Engineer: The target is a Nudix hydrolase domain-containing protein from Sphingomonadaceae.

Target sequence: MPSRLSAAIPFRRTATCDLELLLVTSRRKRRWVIPKGNVRGKLPHASAAREAFEEAGVLGVISSQQAGFYHQTKLDGAGSKREIVVAAYPLFVNTLLHSWPEMALRNRRWLSAADAVALVEDAGLRALLARFARDYETHDPPL

Starting minibinder: SRIEKILKAADELRAKVEEEAKKKGIKDYYVIVAEDPDDPNKLIAEAVREDGSPPFSLTLKWIQ

Predicted complex (target, then binder):
């Protein structure tokens, strides 16, 4: 059964206006990723903001305008490959919570955009974040 | 800046949602704030219920 997935790209600017991204570790393999999940409700970007709160303990304003997509390949029980597309939305973070639903299950980390790109193993997600970092080095995503 | 104004508007909308939740006796929720996909001058704040109950939301026109 196909799944609709959406993700948040949590970001902030330092006092010197440098772009930082927040990454979290995945539950099973502990790989650095962005918050994502199945779309709940009618608004994929709002659903992505829910995932960012639950997984990363961040709040702010989620843009309705996609930063792009990335792909995941998943094997079903029969060994067939399925491609799942994840739509990613910029999250303008203004709040970092000390306690959040998945804090015991995941690490989170603010990173320079370059370091965040370097830590992501998944090629599709890495390419998306590299493009995000390039596009928004000196100006904000649409909101 | 424009982004600072939007983030301030989001905090105001969050406060309004929290006040409405208080009137409704709603506990154990969190508020997310999203751009209205149909109107770039509006924000939507959604109170997401931790017990799985249906959420409720309020909107705010933020642009002057």

Analyst: Every structure, gain, loss and neutral effect described here is computed, not measured.

Engineer: What does changing binder glutamate 35 to leucine, in the first strand, do?

Analyst: Predicted binding is far weaker. Glu35 lies against target Ser63, Ser64 and Leu143 and hydrogen-bonds to Ser64's side chain and backbone. Leucine keeps the backbone bonds to target His45 and Ile62 but loses both serines, suggesting that this polar spot needs a hydrogen-bond acceptor.

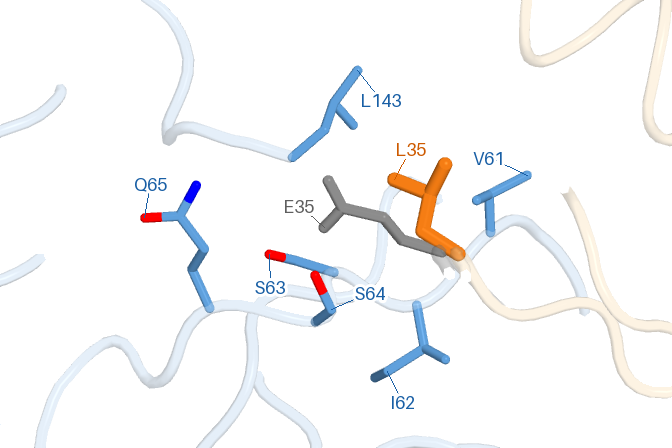
Glutamate 35 to leucine near target Ser63, Ser64 and Leu143, with the old side chain gray, the new orange and target residues blue. The close-ups each come from a single predicted structure, whose polar contacts are dashed; a bond that most other predictions lack is treated as absent in the text.

Engineer: What about glutamate 50 to lysine with proline 54 to valine, both binder loop positions?

Analyst: The modelled interaction gets stronger. Binder position 50 has no lasting contact either way, Val54 now grazes target Arg50, and binder Gly52 gains a backbone hydrogen bond to that arginine. The loop may settle differently, though neither replacement can take sole credit. Both enter the parent sequence, the base for subsequent variants.

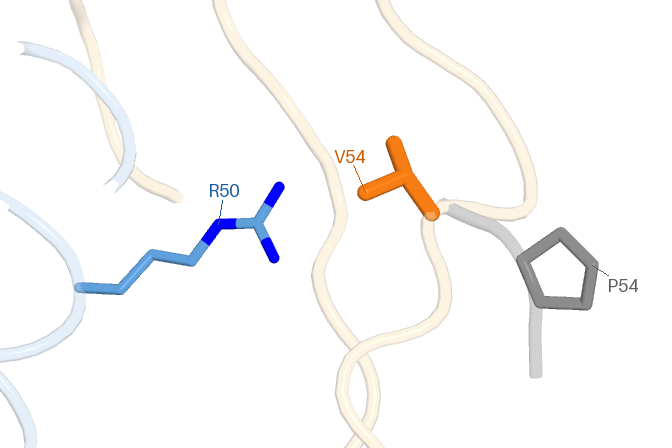
Proline 54 to valine, beside target Arg50.

Engineer: And aspartate 11 to glutamate in the binder's helix, with threonine 59 to serine in its third strand?

Analyst: Computed binding holds level, and neither is kept. Asp11's hydrogen bond to target Asn94 disappears, as does binder Tyr30's to target Glu54, so both seem dispensable. Binder position 59 stays out of steady contact.

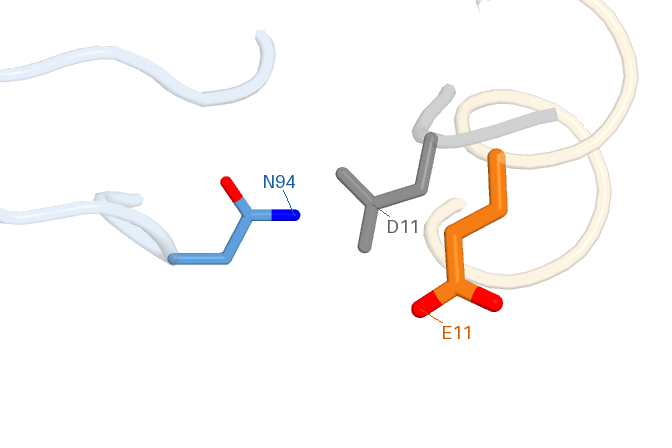
Aspartate 11 to glutamate, beside target Asn94.

Engineer: How does valine 33 to glutamine fare, in the binder's first strand?

Analyst: It performs about the same in silico, so valine stays. Both residues rest on target Val61 and pair backbones with target Ile62. Glutamine adds a backbone bond to target Gly60, while binder Arg14 loses its bond there, possibly an even trade.

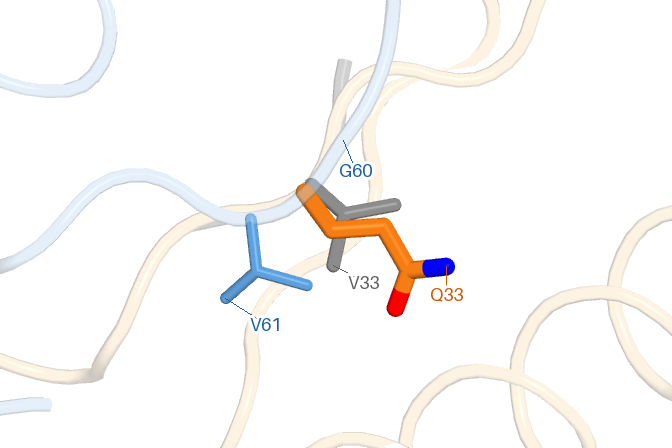
Valine 33 to glutamine, with target Gly60 and Val61.

Engineer: And glutamate 46 to aspartate, in the binder's second strand?

Analyst: Predicted binding is essentially unchanged, and glutamate remains. Glu46 forms a salt bridge with target Arg50, which the shorter aspartate only brushes. Keeping a negative charge nearby may be enough.

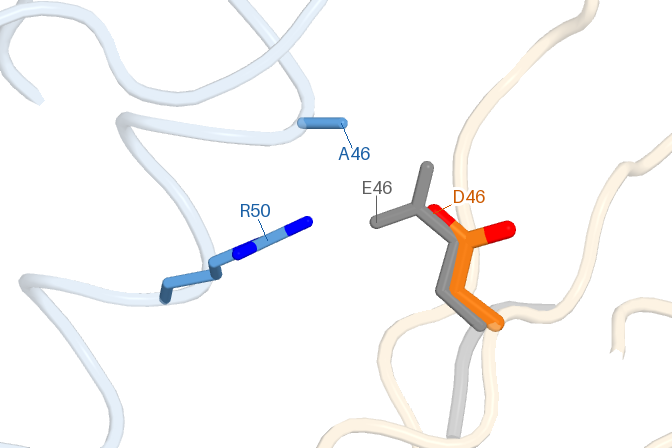
Glutamate 46 to aspartate, near target Ala46 and Arg50.

Engineer: Suppose the binder changes arginine 2 to serine in the helix and glycine 52 to alanine in a loop?

Analyst: Computed binding goes down sharply. Arg2's hydrogen bond to the backbone of target Leu143 is lost, along with Gly52's backbone bond to target Arg50. Glycine may allow a loop shape that alanine resists, but either replacement could be responsible.

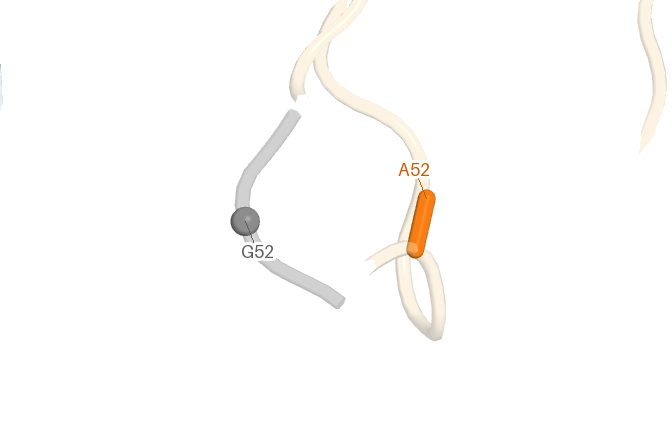
Glycine 52 to alanine, with the old binder overlaid on the new pose and no target residue near enough to draw.

Engineer: What happens with isoleucine 44 to serine, in the binder's second strand?

Analyst: The variant is predicted to bind worse. Ile44 lightly touches target Leu43, whereas serine has no stable contact. Binder Pro37 also loses target Leu43, and binder Ile32 loses target Ala46, so isoleucine may brace neighboring side chains.

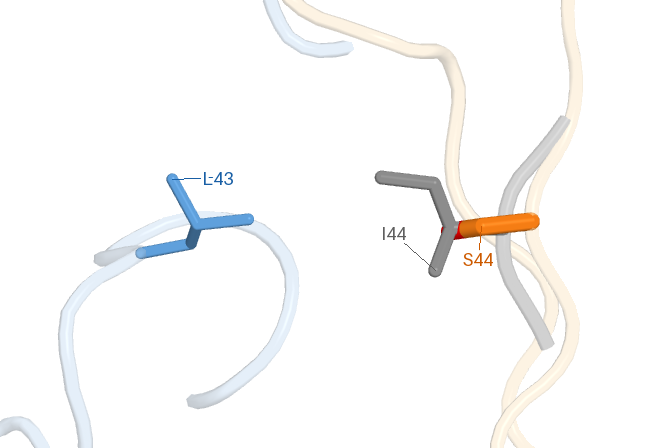
Isoleucine 44 to serine, beside target Leu43.

Engineer: And arginine 14 to lysine in the binder's helix, plus valine 48 to histidine in its second strand?

Analyst: The pair underperforms in silico. Lysine gives up arginine's hydrogen bond to target Gly60 and merely skims target Asn94 and Thr95. Histidine loses most of valine's packing against target Arg50, and binder Glu46's salt bridge breaks. This variant alone cannot separate the effects.

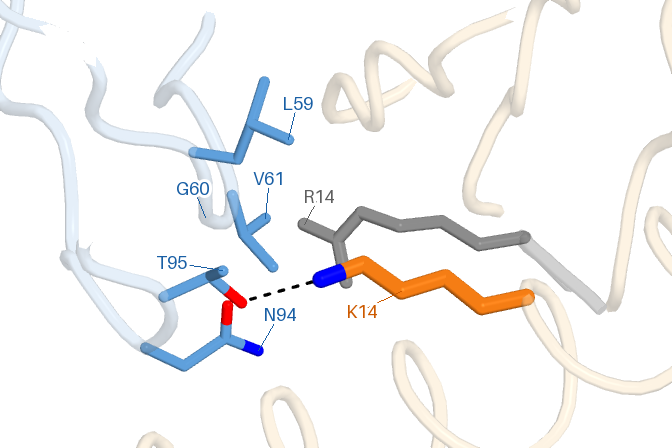
Arginine 14 to lysine, near target Gly60, Asn94 and Thr95.

Engineer: How about binder arginine 14 to tryptophan with glutamate 46 to arginine?

Analyst: The modelled interaction gets much weaker. The old residues bond to target Gly60 and Arg50, respectively, but this variant's placement is too uncertain to assign contacts. Charge repulsion from target Arg50 is plausible, as is a poor fit for the bulky tryptophan.

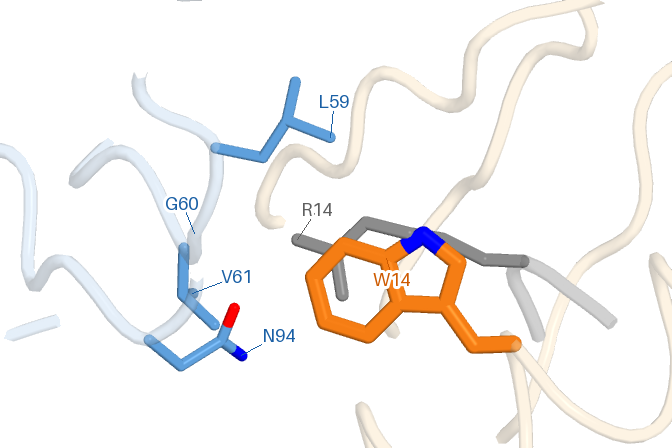
Arginine 14 to tryptophan, with target Leu59, Gly60, Val61 and Asn94.

Engineer: And binder arginine 2 to threonine with glutamate 46 to threonine?

Analyst: It is predicted to bind far worse. Neither threonine holds a contact, so the hydrogen bond to target Leu143 and the salt bridge to target Arg50 both vanish. Unlike aspartate, threonine removes the negative charge at binder position 46, which may matter, although that replacement is not isolated.

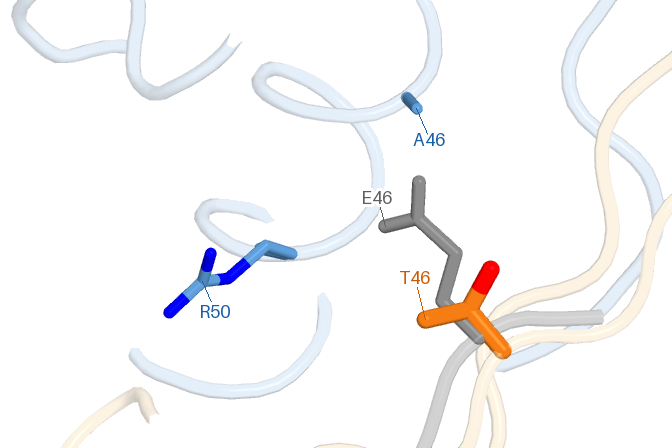
Glutamate 46 to threonine, near target Ala46 and Arg50.

Engineer: What does tyrosine 30 to arginine do in the binder's first strand?

Analyst: Computed binding drops steeply. Tyr30 lies against target Arg50 and Phe53 and hydrogen-bonds to target Glu54. Arginine retains only Phe53 of these and adds target Leu97, while binder Gly52 loses its bond. An aromatic ring probably suits target Arg50 better than another positive charge.

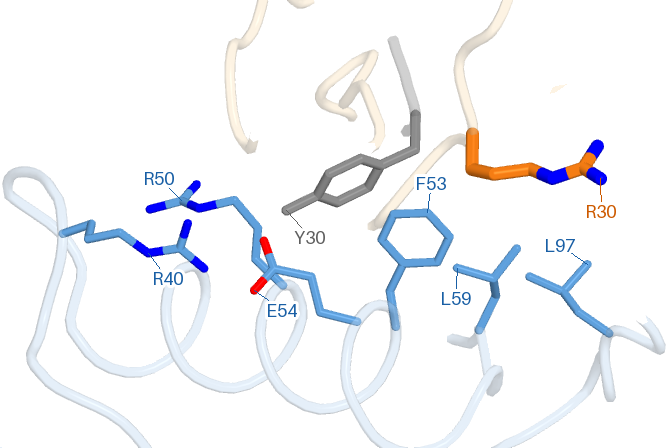
Tyrosine 30 to arginine, among target Arg50, Phe53, Glu54 and Leu97.

Engineer: And binder isoleucine 44 to tryptophan?

Analyst: Predicted binding is weaker. Tryptophan packs against target Leu43 and Ala46, where isoleucine only grazes the former, so the contacts do not explain the decline. Given serine's result, a medium-sized hydrophobic residue may fit best.

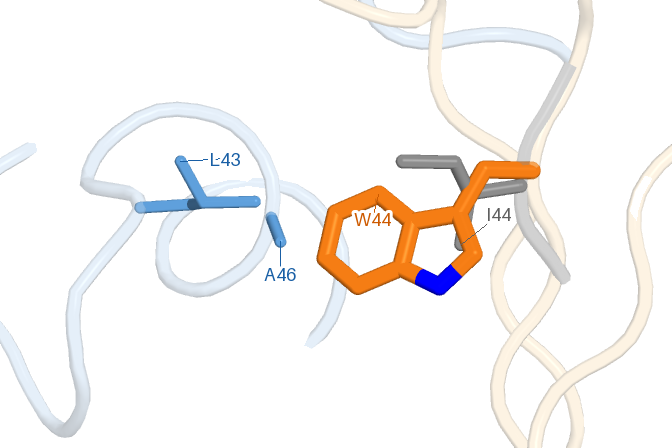
Isoleucine 44 to tryptophan, beside target Leu43 and Ala46.

Engineer: What about binder arginine 14 to lysine alone?

Analyst: The modelled interaction hardly changes, and arginine stays. Lysine loses the bond to target Gly60 and finds no steady partner. That points to histidine 48, alone or in combination, as the likely problem in the earlier pair.

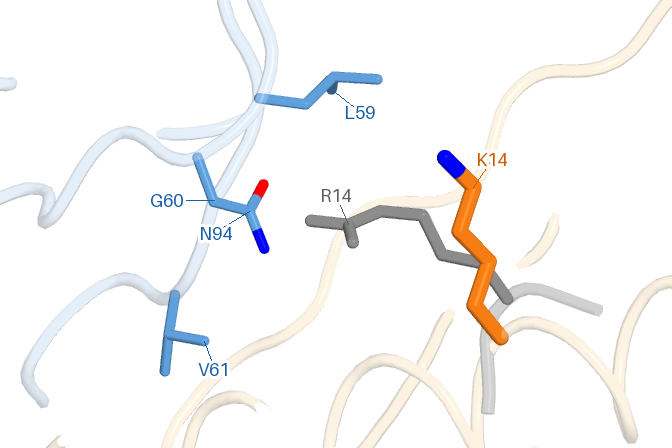
Arginine 14 to lysine, with target Leu59, Gly60, Val61 and Asn94.

Engineer: And valine 31 to tyrosine with isoleucine 32 to tyrosine, in the binder's first strand?

Analyst: This variant underperforms badly in silico. Tyr31 meets target Leu59 more fully than valine does. Tyr32 keeps isoleucine's contacts with target Ala46 and Ala49 but loses Arg50, and binder Arg14, Tyr30 and Gly52 all lose hydrogen bonds. Either ring, or both, may crowd the interface.

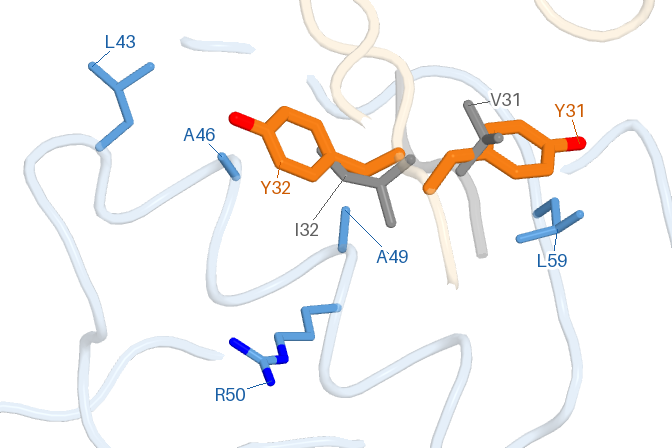
Valine 31 to tyrosine and isoleucine 32 to tyrosine, near target Ala46, Ala49, Arg50 and Leu59.

Engineer: How does alanine 34 to leucine fare in that strand?

Analyst: Predicted binding is similar, so alanine remains. Packing moves from target Ala46 to His45, and binder Pro37 loses target Leu43. The extra bulk appears tolerated without helping.

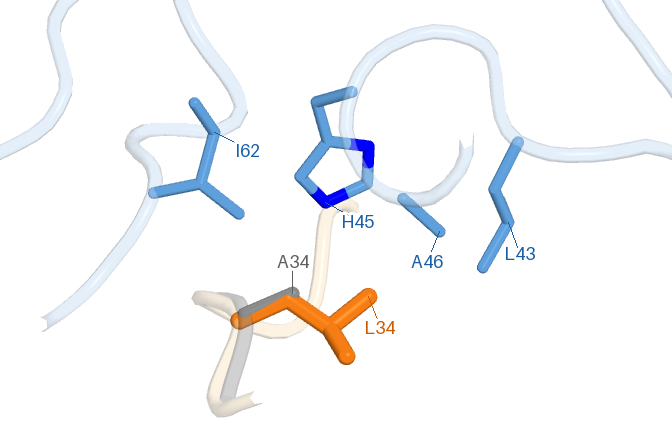
Alanine 34 to leucine, with target Leu43, His45 and Ala46.

Engineer: And alanine 10 to glycine, in the binder's helix?

Analyst: Computed binding goes up, and glycine joins the parent sequence. Both residues only brush target Val61, but binder Ile6, Leu7 and Trp62 gain packing on target Phe92, Val93 and Leu143, respectively. Some contacts go, including binder Arg2's hydrogen bond, which is evidently not essential here. Removing the methyl group may let the helix reseat.

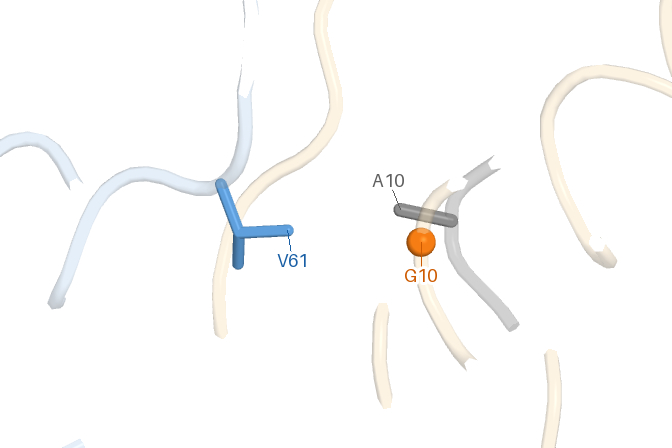
Alanine 10 to glycine, beside target Val61.

Engineer: Which design is best overall?

Analyst: The one combining glutamate 50 to lysine, proline 54 to valine and alanine 10 to glycine. It is predicted to bind far better than the start, with a confidently modelled interface.

Final sequence: SRIEKILKAGDELRAKVEEEAKKKGIKDYYVIVAEDPDDPNKLIAEAVRKDGSVPFSLTLKWIQ

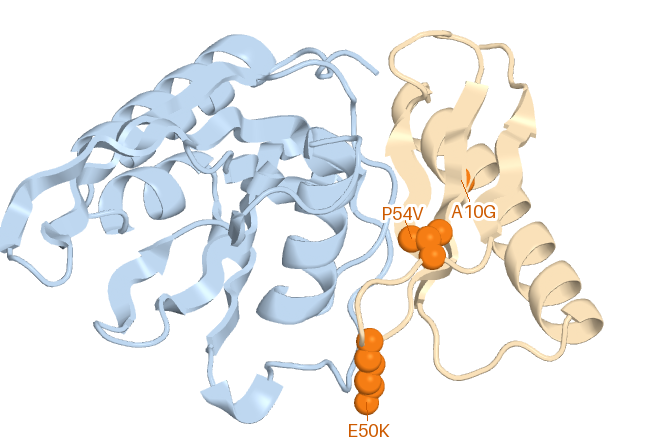
The final complex, with the target pale blue, the binder pale orange and side chains differing from the start as orange spheres.

Engineer: What does this target want from a binder?

Analyst: The predictions favor a strand that pairs with target Ile62 through the backbones of binder Val33 and Glu35, with the glutamate also hydrogen-bonding to target Ser64. Around target Arg50, they favor the binder's aromatic Tyr30, aliphatic Ile32 and Val48, an acidic residue at 46 and a flexible Gly52, though several of these preferences rest on paired replacements. On the binder's helix, hydrophobic Ile3, Ile6 and Leu7 cover target Phe92 and its surroundings, apparently helped by glycine at 10.

They disfavor a hydrophobic residue at binder position 35, a small polar or very large one at 44, and probably added bulk or positive charge directly against target Arg50. Extra contacts alone do not ensure stronger predicted binding.